The target is the BolA protein from Pasteurellaceae.

Target sequence: MEPKQIEEILVAALDADEIHVQGEGSHFGVIVVSDSIAALSPVKRQQVVYAPLTERDLFATGAIHALTIKVFSKEKWKNERLLNMVG

Starting nanobody, numbered sequentially along the chain: QVQLVESGGGLVQAGGSLRLSCAASGRTSGIIMMGWFRQAPGKEREFVAAIYWSDGSTYYADSVKGRFTISRDNAKNTVYLQMNSLKPEDTAVYYCAAEVARSRRKPASSDVYWGQGTQVTVSS

Predicted starting complex, target first:
């Protein structure tokens, strides 16, 4: 499964400003930049991101085995973005 | 789709100044931010300074605060780094970076583009 495939699913489903997906094979990391989603509890943030992927059986089929989710408000992302650019 | 070209590097004595420029060309309509990173021999690349295109807000590494100033010219899609009070520890290859949105519609992913680097050498 490719990061872009996950990105497209989440772009269609989530109320967000930015979505960033990285990873390879069946292990992926997702960053969601959204004031509305960031306002949710940590558990609800996870549920919101998982739902569109679970609806497509991506965990059940093994297309995604491990998924890391980070959620930031727009303001908090400004500094966090710089940390993610160091490579 | 986006090309970044750095200029302005060189050899300078400690305490001196240099001004780096980085021009973006190609599909530049979605620039989110531009910035500078540097890499000294045997060290990892590190953040130096960044400027956000939408509101002009700026960010600096602690090691350069008060000495370096990042600025931009939106009409030219160009970012500048004014480096004052240079120290031998500032010796590195300086890389321009730009993050560019893939889409005008939200939510949007982005791509990071890097320049070729320009050498800055500060002698004692």
């Amino acid at each position: 499964m490719e990061p872009k495939q996950i990105e497209e699913i989440l772009v269609a489903a989530l109320d967000a400003d930015e979505i960033h997906v990285q990873g390879e094979g069946s292990h992926f990391g997702v960053i969601v930049v959204s004031d509305s989603i960031a306002a949710l509890s940590p558990v609800k943030r996870q549920q919101v991101v998982y739902a569109p992927l679970t609806e497509r059986d991506l965990f059940a089929t093994g297309a995604i085995h491990a998924l890391t989710i980070k959620v930031f408000s727009k303001e908090k992302w400004k500094n966090e973005r710089l940390l993610n650019m160091v490579g | 789709q986006v090309q970044l070209v750095e200029s302005g590097g060189g050899l300078v004595q400690a305490g001196g100044s240099l001004r780096l420029s980085c021009a973006a060309s190609g599909r530049t309509s979605g620039i989110i931010m531009m910035g500078w990173f540097r890499q000294a021999p045997g060290k990892e690349r590190e953040f130096v300074a960044a400027i956000y295109w939408s509101d002009g807000s700026t960010y600096y590494a602690d090691s350069v605060k008060g000495r370096f100033t990042i600025s931009r010219d939106n009409a030219k899609n160009t970012v500048y780094l004014q480096m004052n009070s240079l120290k031998p520890e500032d010796t590195a290859v300086y890389y321009c970076a730009a993050e560019v949105a893939r889409s005008r519609r939200k939510p949007a992913s982005s791509d990071v583009y890097w320049g070729q680097g320009t050498q800055v050498t500060v002698s004692s």

All structures and binding effects here were computed rather than measured, so they may be mistaken.

The first candidate made Y52F/Y59I/S109T in the nanobody. Tyr52 had packed against and hydrogen-bonded to the target's Lys78 and Arg81, Tyr59 lay on Lys78 and Leu82, and Ser109 bonded to the Ile19 backbone. Predicted binding was stronger, and this became the running best. Phe52 rested on the target's Arg81, Ile59 on Leu82 and Thr109 on Glu7. The lost hydrogen bonds were evidently dispensable, perhaps because nonpolar contact served as well, though no single substitution could be credited.

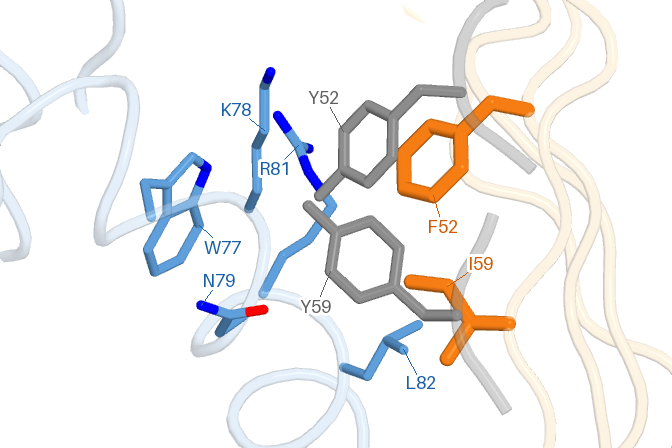
Y52F/Y59I near target Lys78, Arg81 and Leu82, with old side chains gray, new ones orange and target residues blue. Throughout, dashed lines are the polar contacts of just the one model drawn; some don't hold up in repeat predictions, and the text doesn't count them.

E99W/R102H/P107W altered CDR3, where Glu99 and Arg102 formed salt bridges with the target's Arg81 and Glu7, and Pro107 nestled against Val11, Ala16, Glu18 and Ile19. The candidate was far inferior by the score. No reliable pose emerged, but giving up charge pairs while adding bulky rings plausibly spoiled the fit.

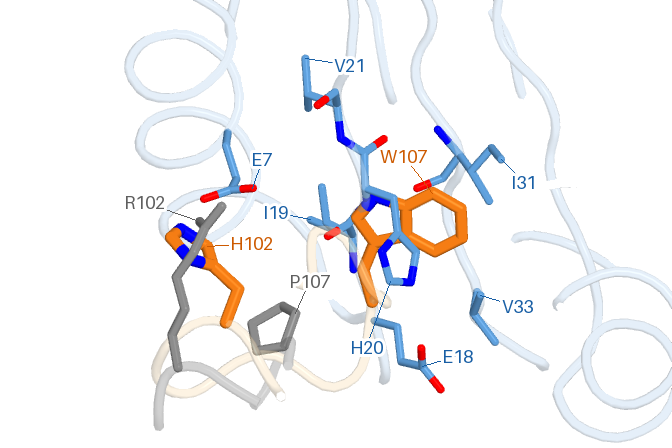
P107W/R102H laid onto the earlier pose, near target Glu7, Glu18 and Ile19.

In I32Y/K106V/T109N, the outgoing Ile32 had only grazed the target's Arg81, Lys106 paired with Asp17, and Thr109 touched Glu7. This was predicted to bind much more weakly. The complex was too uncertain to read, leaving the lost lysine charge as just one suspect.

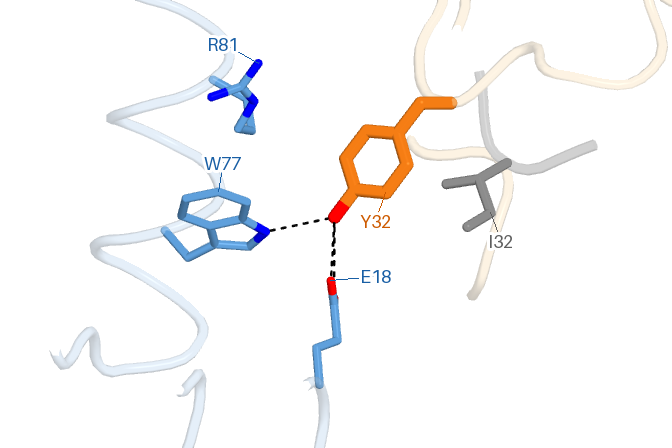
I32Y beside target Glu18, Trp77 and Arg81.

Next, M33L/E99D/K106Y replaced the methionine resting on the target's Met85, along with the partners of Arg81 and Asp17. Predicted binding was weaker, again without a dependable pose. Aspartate keeps glutamate's charge but may reach too short, and tyrosine cannot form a salt bridge.

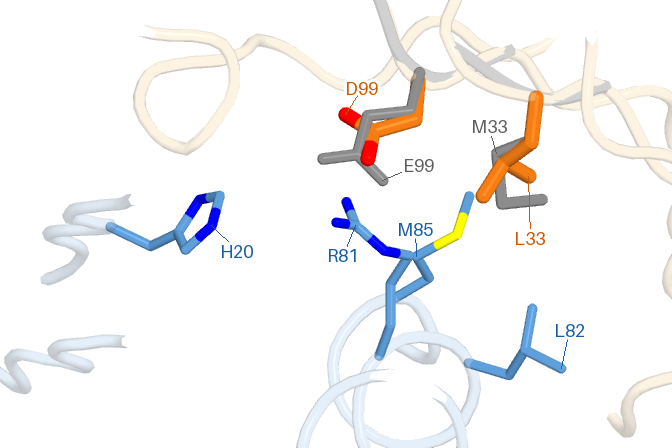
E99D/M33L laid onto the earlier pose, near target Arg81, Leu82 and Met85.

S110T changed a lone CDR3 serine that brushed the target's His20. It was predicted to boost binding greatly and was carried forward. Thr110 packed against His20, and the nanobody's Ile59 gained contact with target Lys78. Threonine keeps the hydroxyl and adds a methyl, which probably filled space beside the ring; its branching may also favor an extended backbone alongside the target's strand.

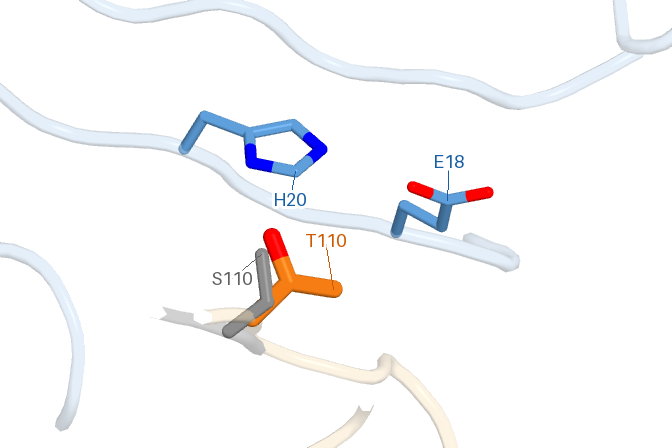
S110T beside target Glu18 and His20.

M33F/S54D/A108I followed. Met33 sat on the target's Met85, Ser54 had no consistent partner, and Ala108 made backbone hydrogen bonds with Asp17 and Ile19. The candidate was superior by the score and became the running best. Phe33 spanned the target's Arg81, Leu82 and Met85, Ile108 kept the backbone bonds while adding packing on Glu18, and Asp54 stayed unengaged. Fuller coverage of both helix and strand likely helped, although the contributions could not be separated.

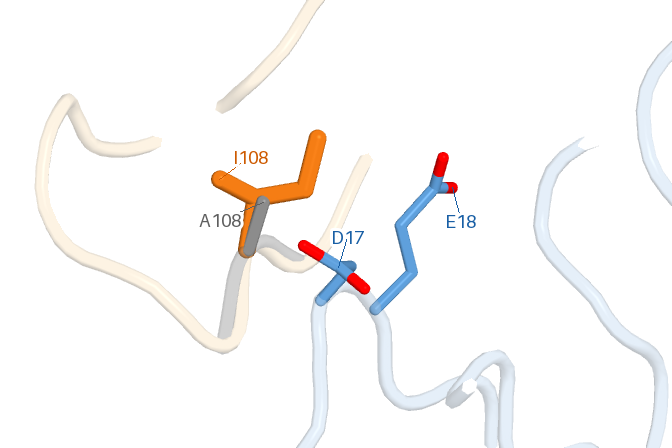
A108I beside target Asp17 and Glu18.

F52D/E99Q/K106V exchanged the ring lying on the target's Lys78 and Arg81, and neutralized the partners of Arg81 and Asp17. Predicted binding was much weaker. Asp52 found no stable contact, Gln99 hydrogen-bonded to Arg81 and touched Met85, and Val106 merely packed on Asp17. The nanobody's Glu99 and Lys106 had sat near like charges, target Glu18 and Lys74, but any relief from repulsion was apparently outweighed by the lost packing and salt bridges.

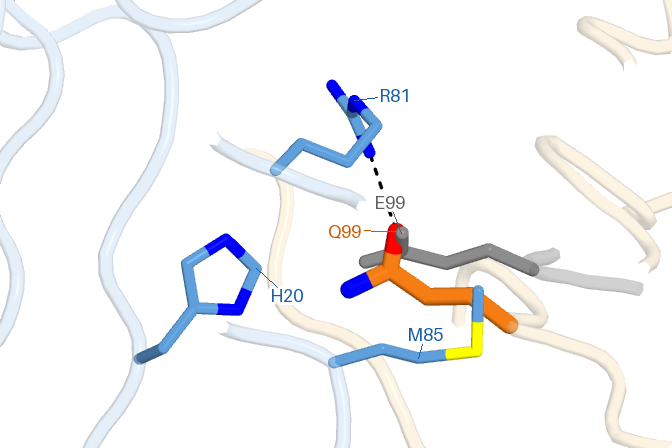
E99Q among target His20, Arg81 and Met85.

With F52L/P107R/I108S, the same ring was replaced together with the proline against the target's Val11 and Ile19 and the isoleucine on Glu18. This was far inferior by the score and yielded no trustworthy pose. Polar side chains may have been poorly suited to those packing sites.

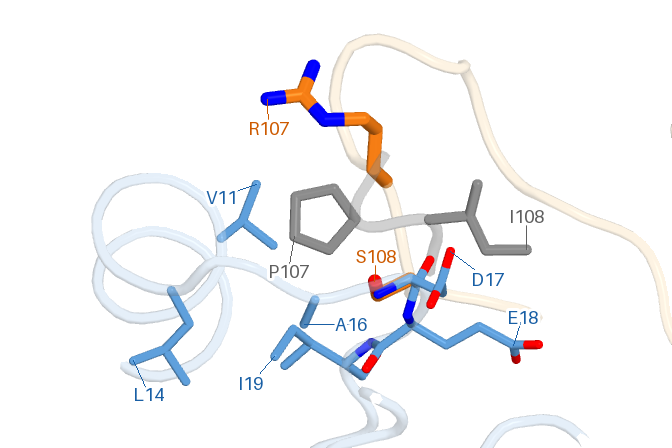
P107R/I108S laid onto the earlier pose, near target Val11, Asp17, Glu18 and Ile19.

F33L alone swapped the CDR1 ring covering the target's Arg81, Leu82 and Met85. Predicted binding was essentially unchanged, and the running best kept Phe33. Leucine still reached Arg81 and Met85, although some neighboring contacts dropped away, including the salt bridge from nanobody Asp55 to target Lys78. A sizeable hydrophobic side chain seemed sufficient here, aromatic or not.

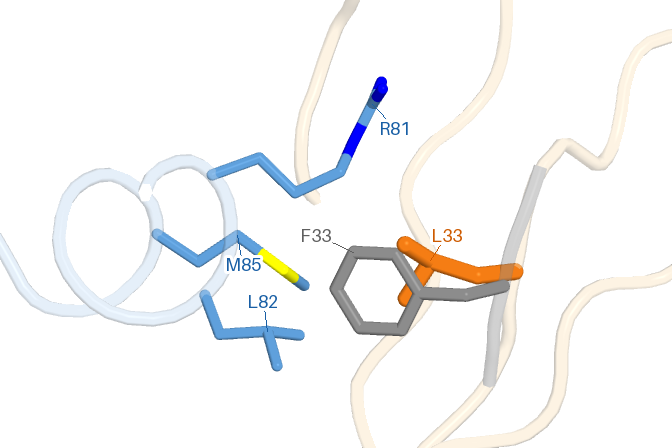
F33L against target Arg81, Leu82 and Met85.

F33P/I59R/E99S changed that ring again, plus the isoleucine on the target's Leu82 and the glutamate paired with Arg81. It was predicted to diminish binding sharply. Pro33 touched only Met85, Arg59 packed on Leu82 and bonded to its backbone, and Ser99 had no lasting partner. The new hydrogen bond presumably could not repay the thinner packing and missing charge pair.

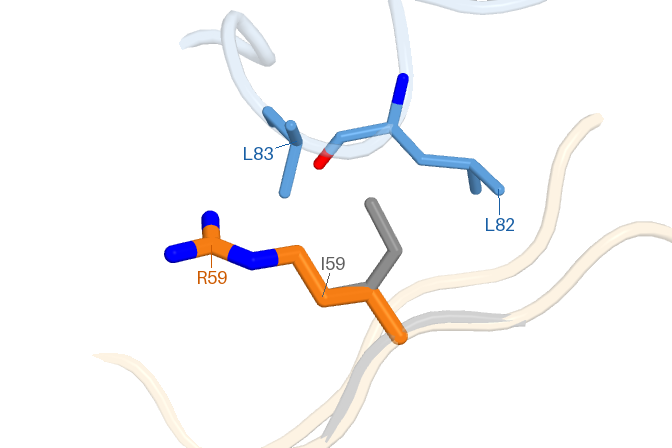
I59R near target Leu82 and Leu83, with the old binder laid onto the new pose.

Then came D55N/K106N/I108L. Asp55 and Lys106 had been salt-bridged to the target's Lys78 and Asp17, while Ile108 paired with the strand backbone. The candidate was predicted to bind far more weakly. Asn55 hydrogen-bonded to Lys78, whose salt bridge passed to the nanobody's Asp54, but Asn106 and Leu108 only skimmed target Ile19 and His20. With the backbone bonds at position 108 gone, CDR3 appeared to have slipped along the strand.

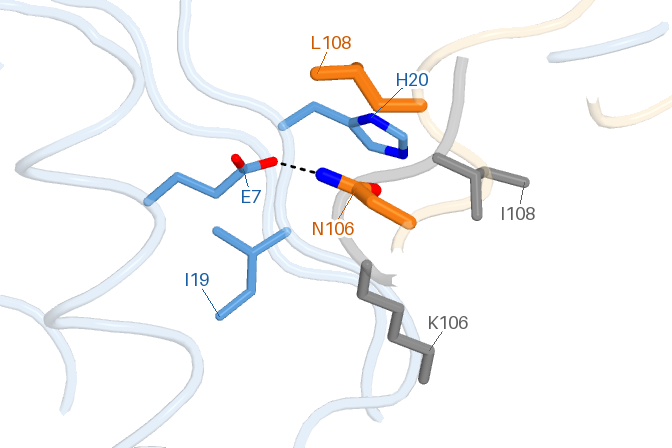
K106N/I108L near target Glu7, Ile19 and His20, with the old binder laid onto the new pose.

E99D/I108R/T110D substituted the residues facing the target's Arg81, Glu18 and His20, respectively; Thr110 both packed on and hydrogen-bonded to that histidine. By the score, this was greatly inferior. No credible pose was available, but aspartate lacks threonine's methyl and would bring more negative charge toward an already acidic strand.

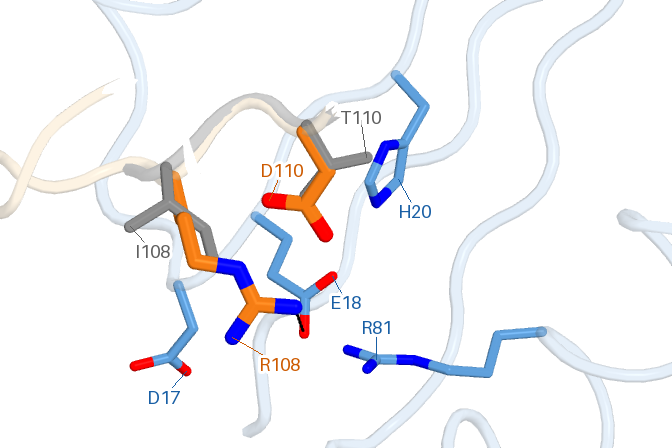
I108R/T110D near target Asp17, Glu18, His20 and Arg81.

F33L/I108G/T110S trimmed the side chains on the target's Arg81–Met85 patch, Glu18 and His20. Predicted binding was weaker. Leu33 kept the ring's partners and Gly108 kept the backbone bonds, but the Glu18 packing vanished and Ser110 scarcely met His20. Since F33L alone had been neutral and S110T alone had helped, the CDR3 substitutions were the likelier cause.

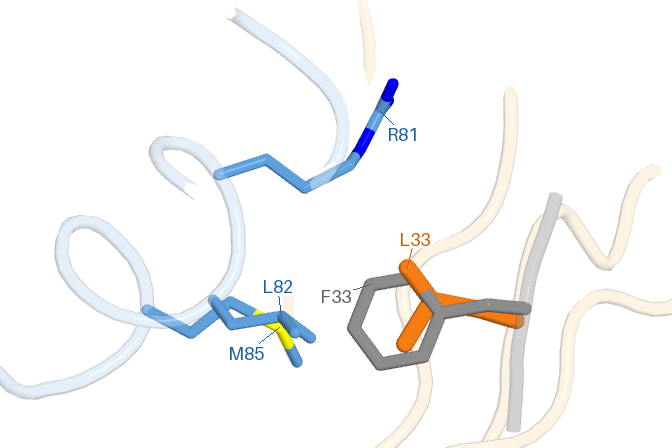
F33L beside target Arg81, Leu82 and Met85.

A50T/P107I/T109Y enlarged the alanine on the target's Leu82, the proline against Val11 and Ile19, and the threonine on Glu7. It was predicted to diminish binding substantially. Thr50 still touched Leu82 and Tyr109 hydrogen-bonded to Glu7, but Ile107 took up the backbone pairing previously made by Ile108, and the nanobody's Arg102 lost its salt bridge to target Glu7. This suggested a shifted strand register that the new contacts did not compensate for.

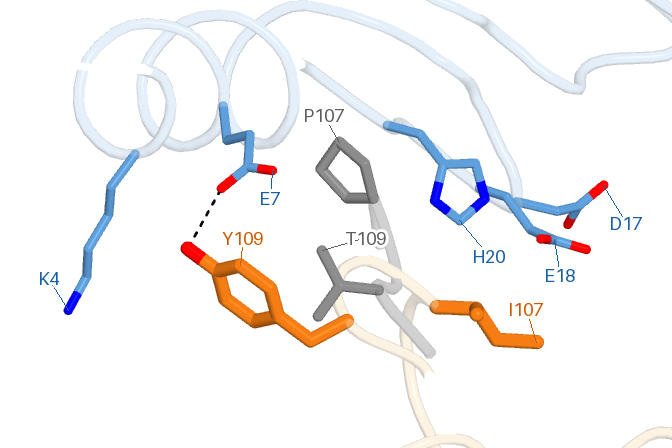
P107I/T109Y near target Glu7, Asp17 and Glu18, with the old binder laid onto the new pose.

In I32D/D55T/I108M, the original residues had packed on the target's Arg81, paired with Lys78 and lain along the strand at Glu18. Predicted binding fell to a much weaker level. The pose was unresolved, so contacts could not explain the drop.

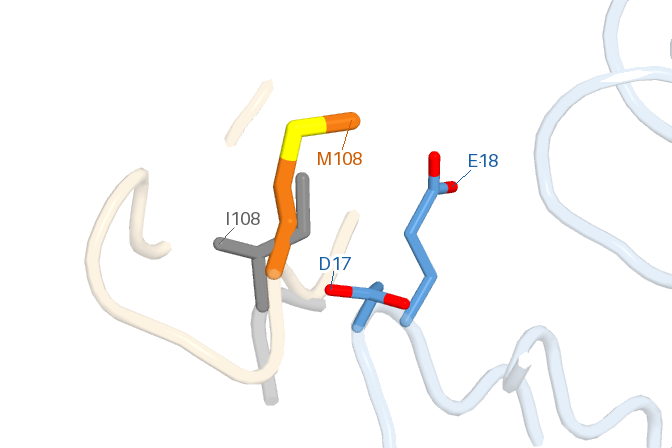
I108M beside target Asp17 and Glu18.

F52Q singled out the CDR2 ring on the target's Lys78 and Arg81. This candidate was far inferior by the score. Gln52 made no sustained contact, the nanobody's Asp55 and Ser57 both let go of target Lys78, and its Trp114 left Met85. The ring probably supplied a flat surface for the long lysine and arginine side chains, holding Lys78 within reach of its polar partners.

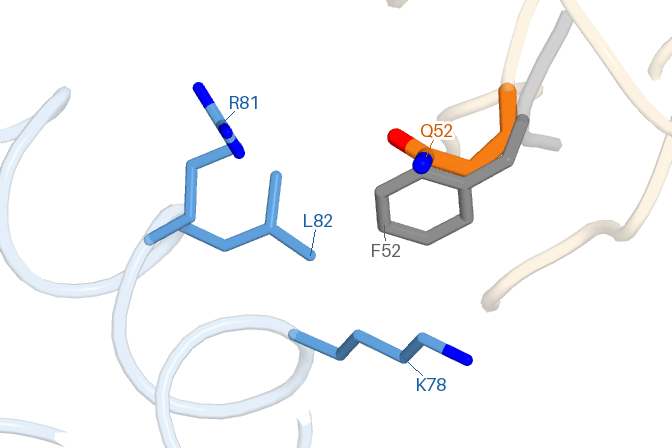
F52Q near target Lys78, Arg81 and Leu82.

F33V/E99Y/P107Y replaced the ring on the target's Arg81–Met85 patch, the glutamate paired with Arg81 and the proline against Val11 and Ile19. It was predicted to bind much more weakly, with no convincing pose. Lost packing, lost charge and crowding at position 107 were all possible causes.

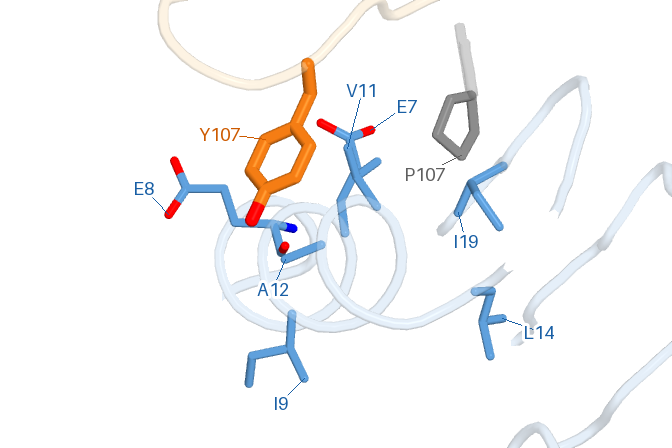
P107Y laid onto the earlier pose, near target Glu7, Val11 and Ile19.

The best design overall carried M33F/Y52F/S54D/Y59I/A108I/S109T/S110T. It was far superior to the start by the score, with a confidently modelled interface.

Final sequence: QVQLVESGGGLVQAGGSLRLSCAASGRTSGIIFMGWFRQAPGKEREFVAAIFWDDGSTIYADSVKGRFTISRDNAKNTVYLQMNSLKPEDTAVYYCAAEVARSRRKPITTDVYWGQGTQVTVSS

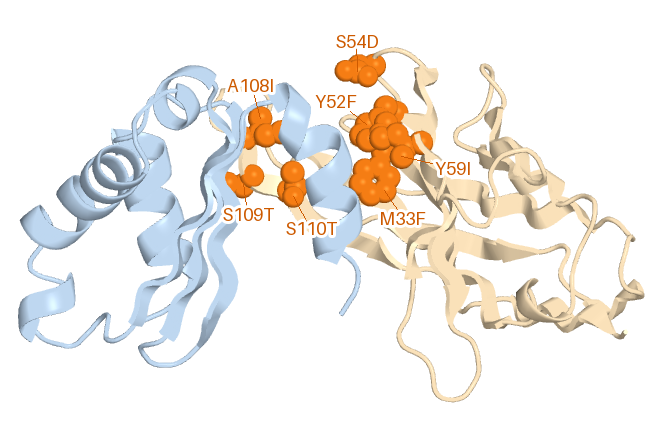
The final complex, with the target pale blue, the nanobody pale orange and side chains that differ from the start as orange spheres.

The predictions favor a binder that grips two parts of this target. On the helix bearing Lys78, Arg81, Leu82 and Met85, they favor an aromatic ring at nanobody position 52, phenylalanine or leucine at 33, and nonpolar support from Phe37, Phe47, Ala50, Ile59, Val112 and Trp114. Along the target's Asp17–His20 strand, they favor Pro107, backbone pairing through Ile108, and threonine at 110. Single substitutions gave the clearest evidence for Phe52 and Thr110.

Around that packing, the favored design pairs the nanobody's Glu99, Arg102 and Lys106 with the target's Arg81, Glu7 and Asp17. Every candidate that altered one of these, or Pro107, had weaker predicted binding, though always alongside other substitutions. The predictions argue against a polar, nonaromatic side chain at 52 or serine at 110 and, more tentatively, against bulk at 107, broken salt bridges or anything that moves CDR3 out of register with the strand.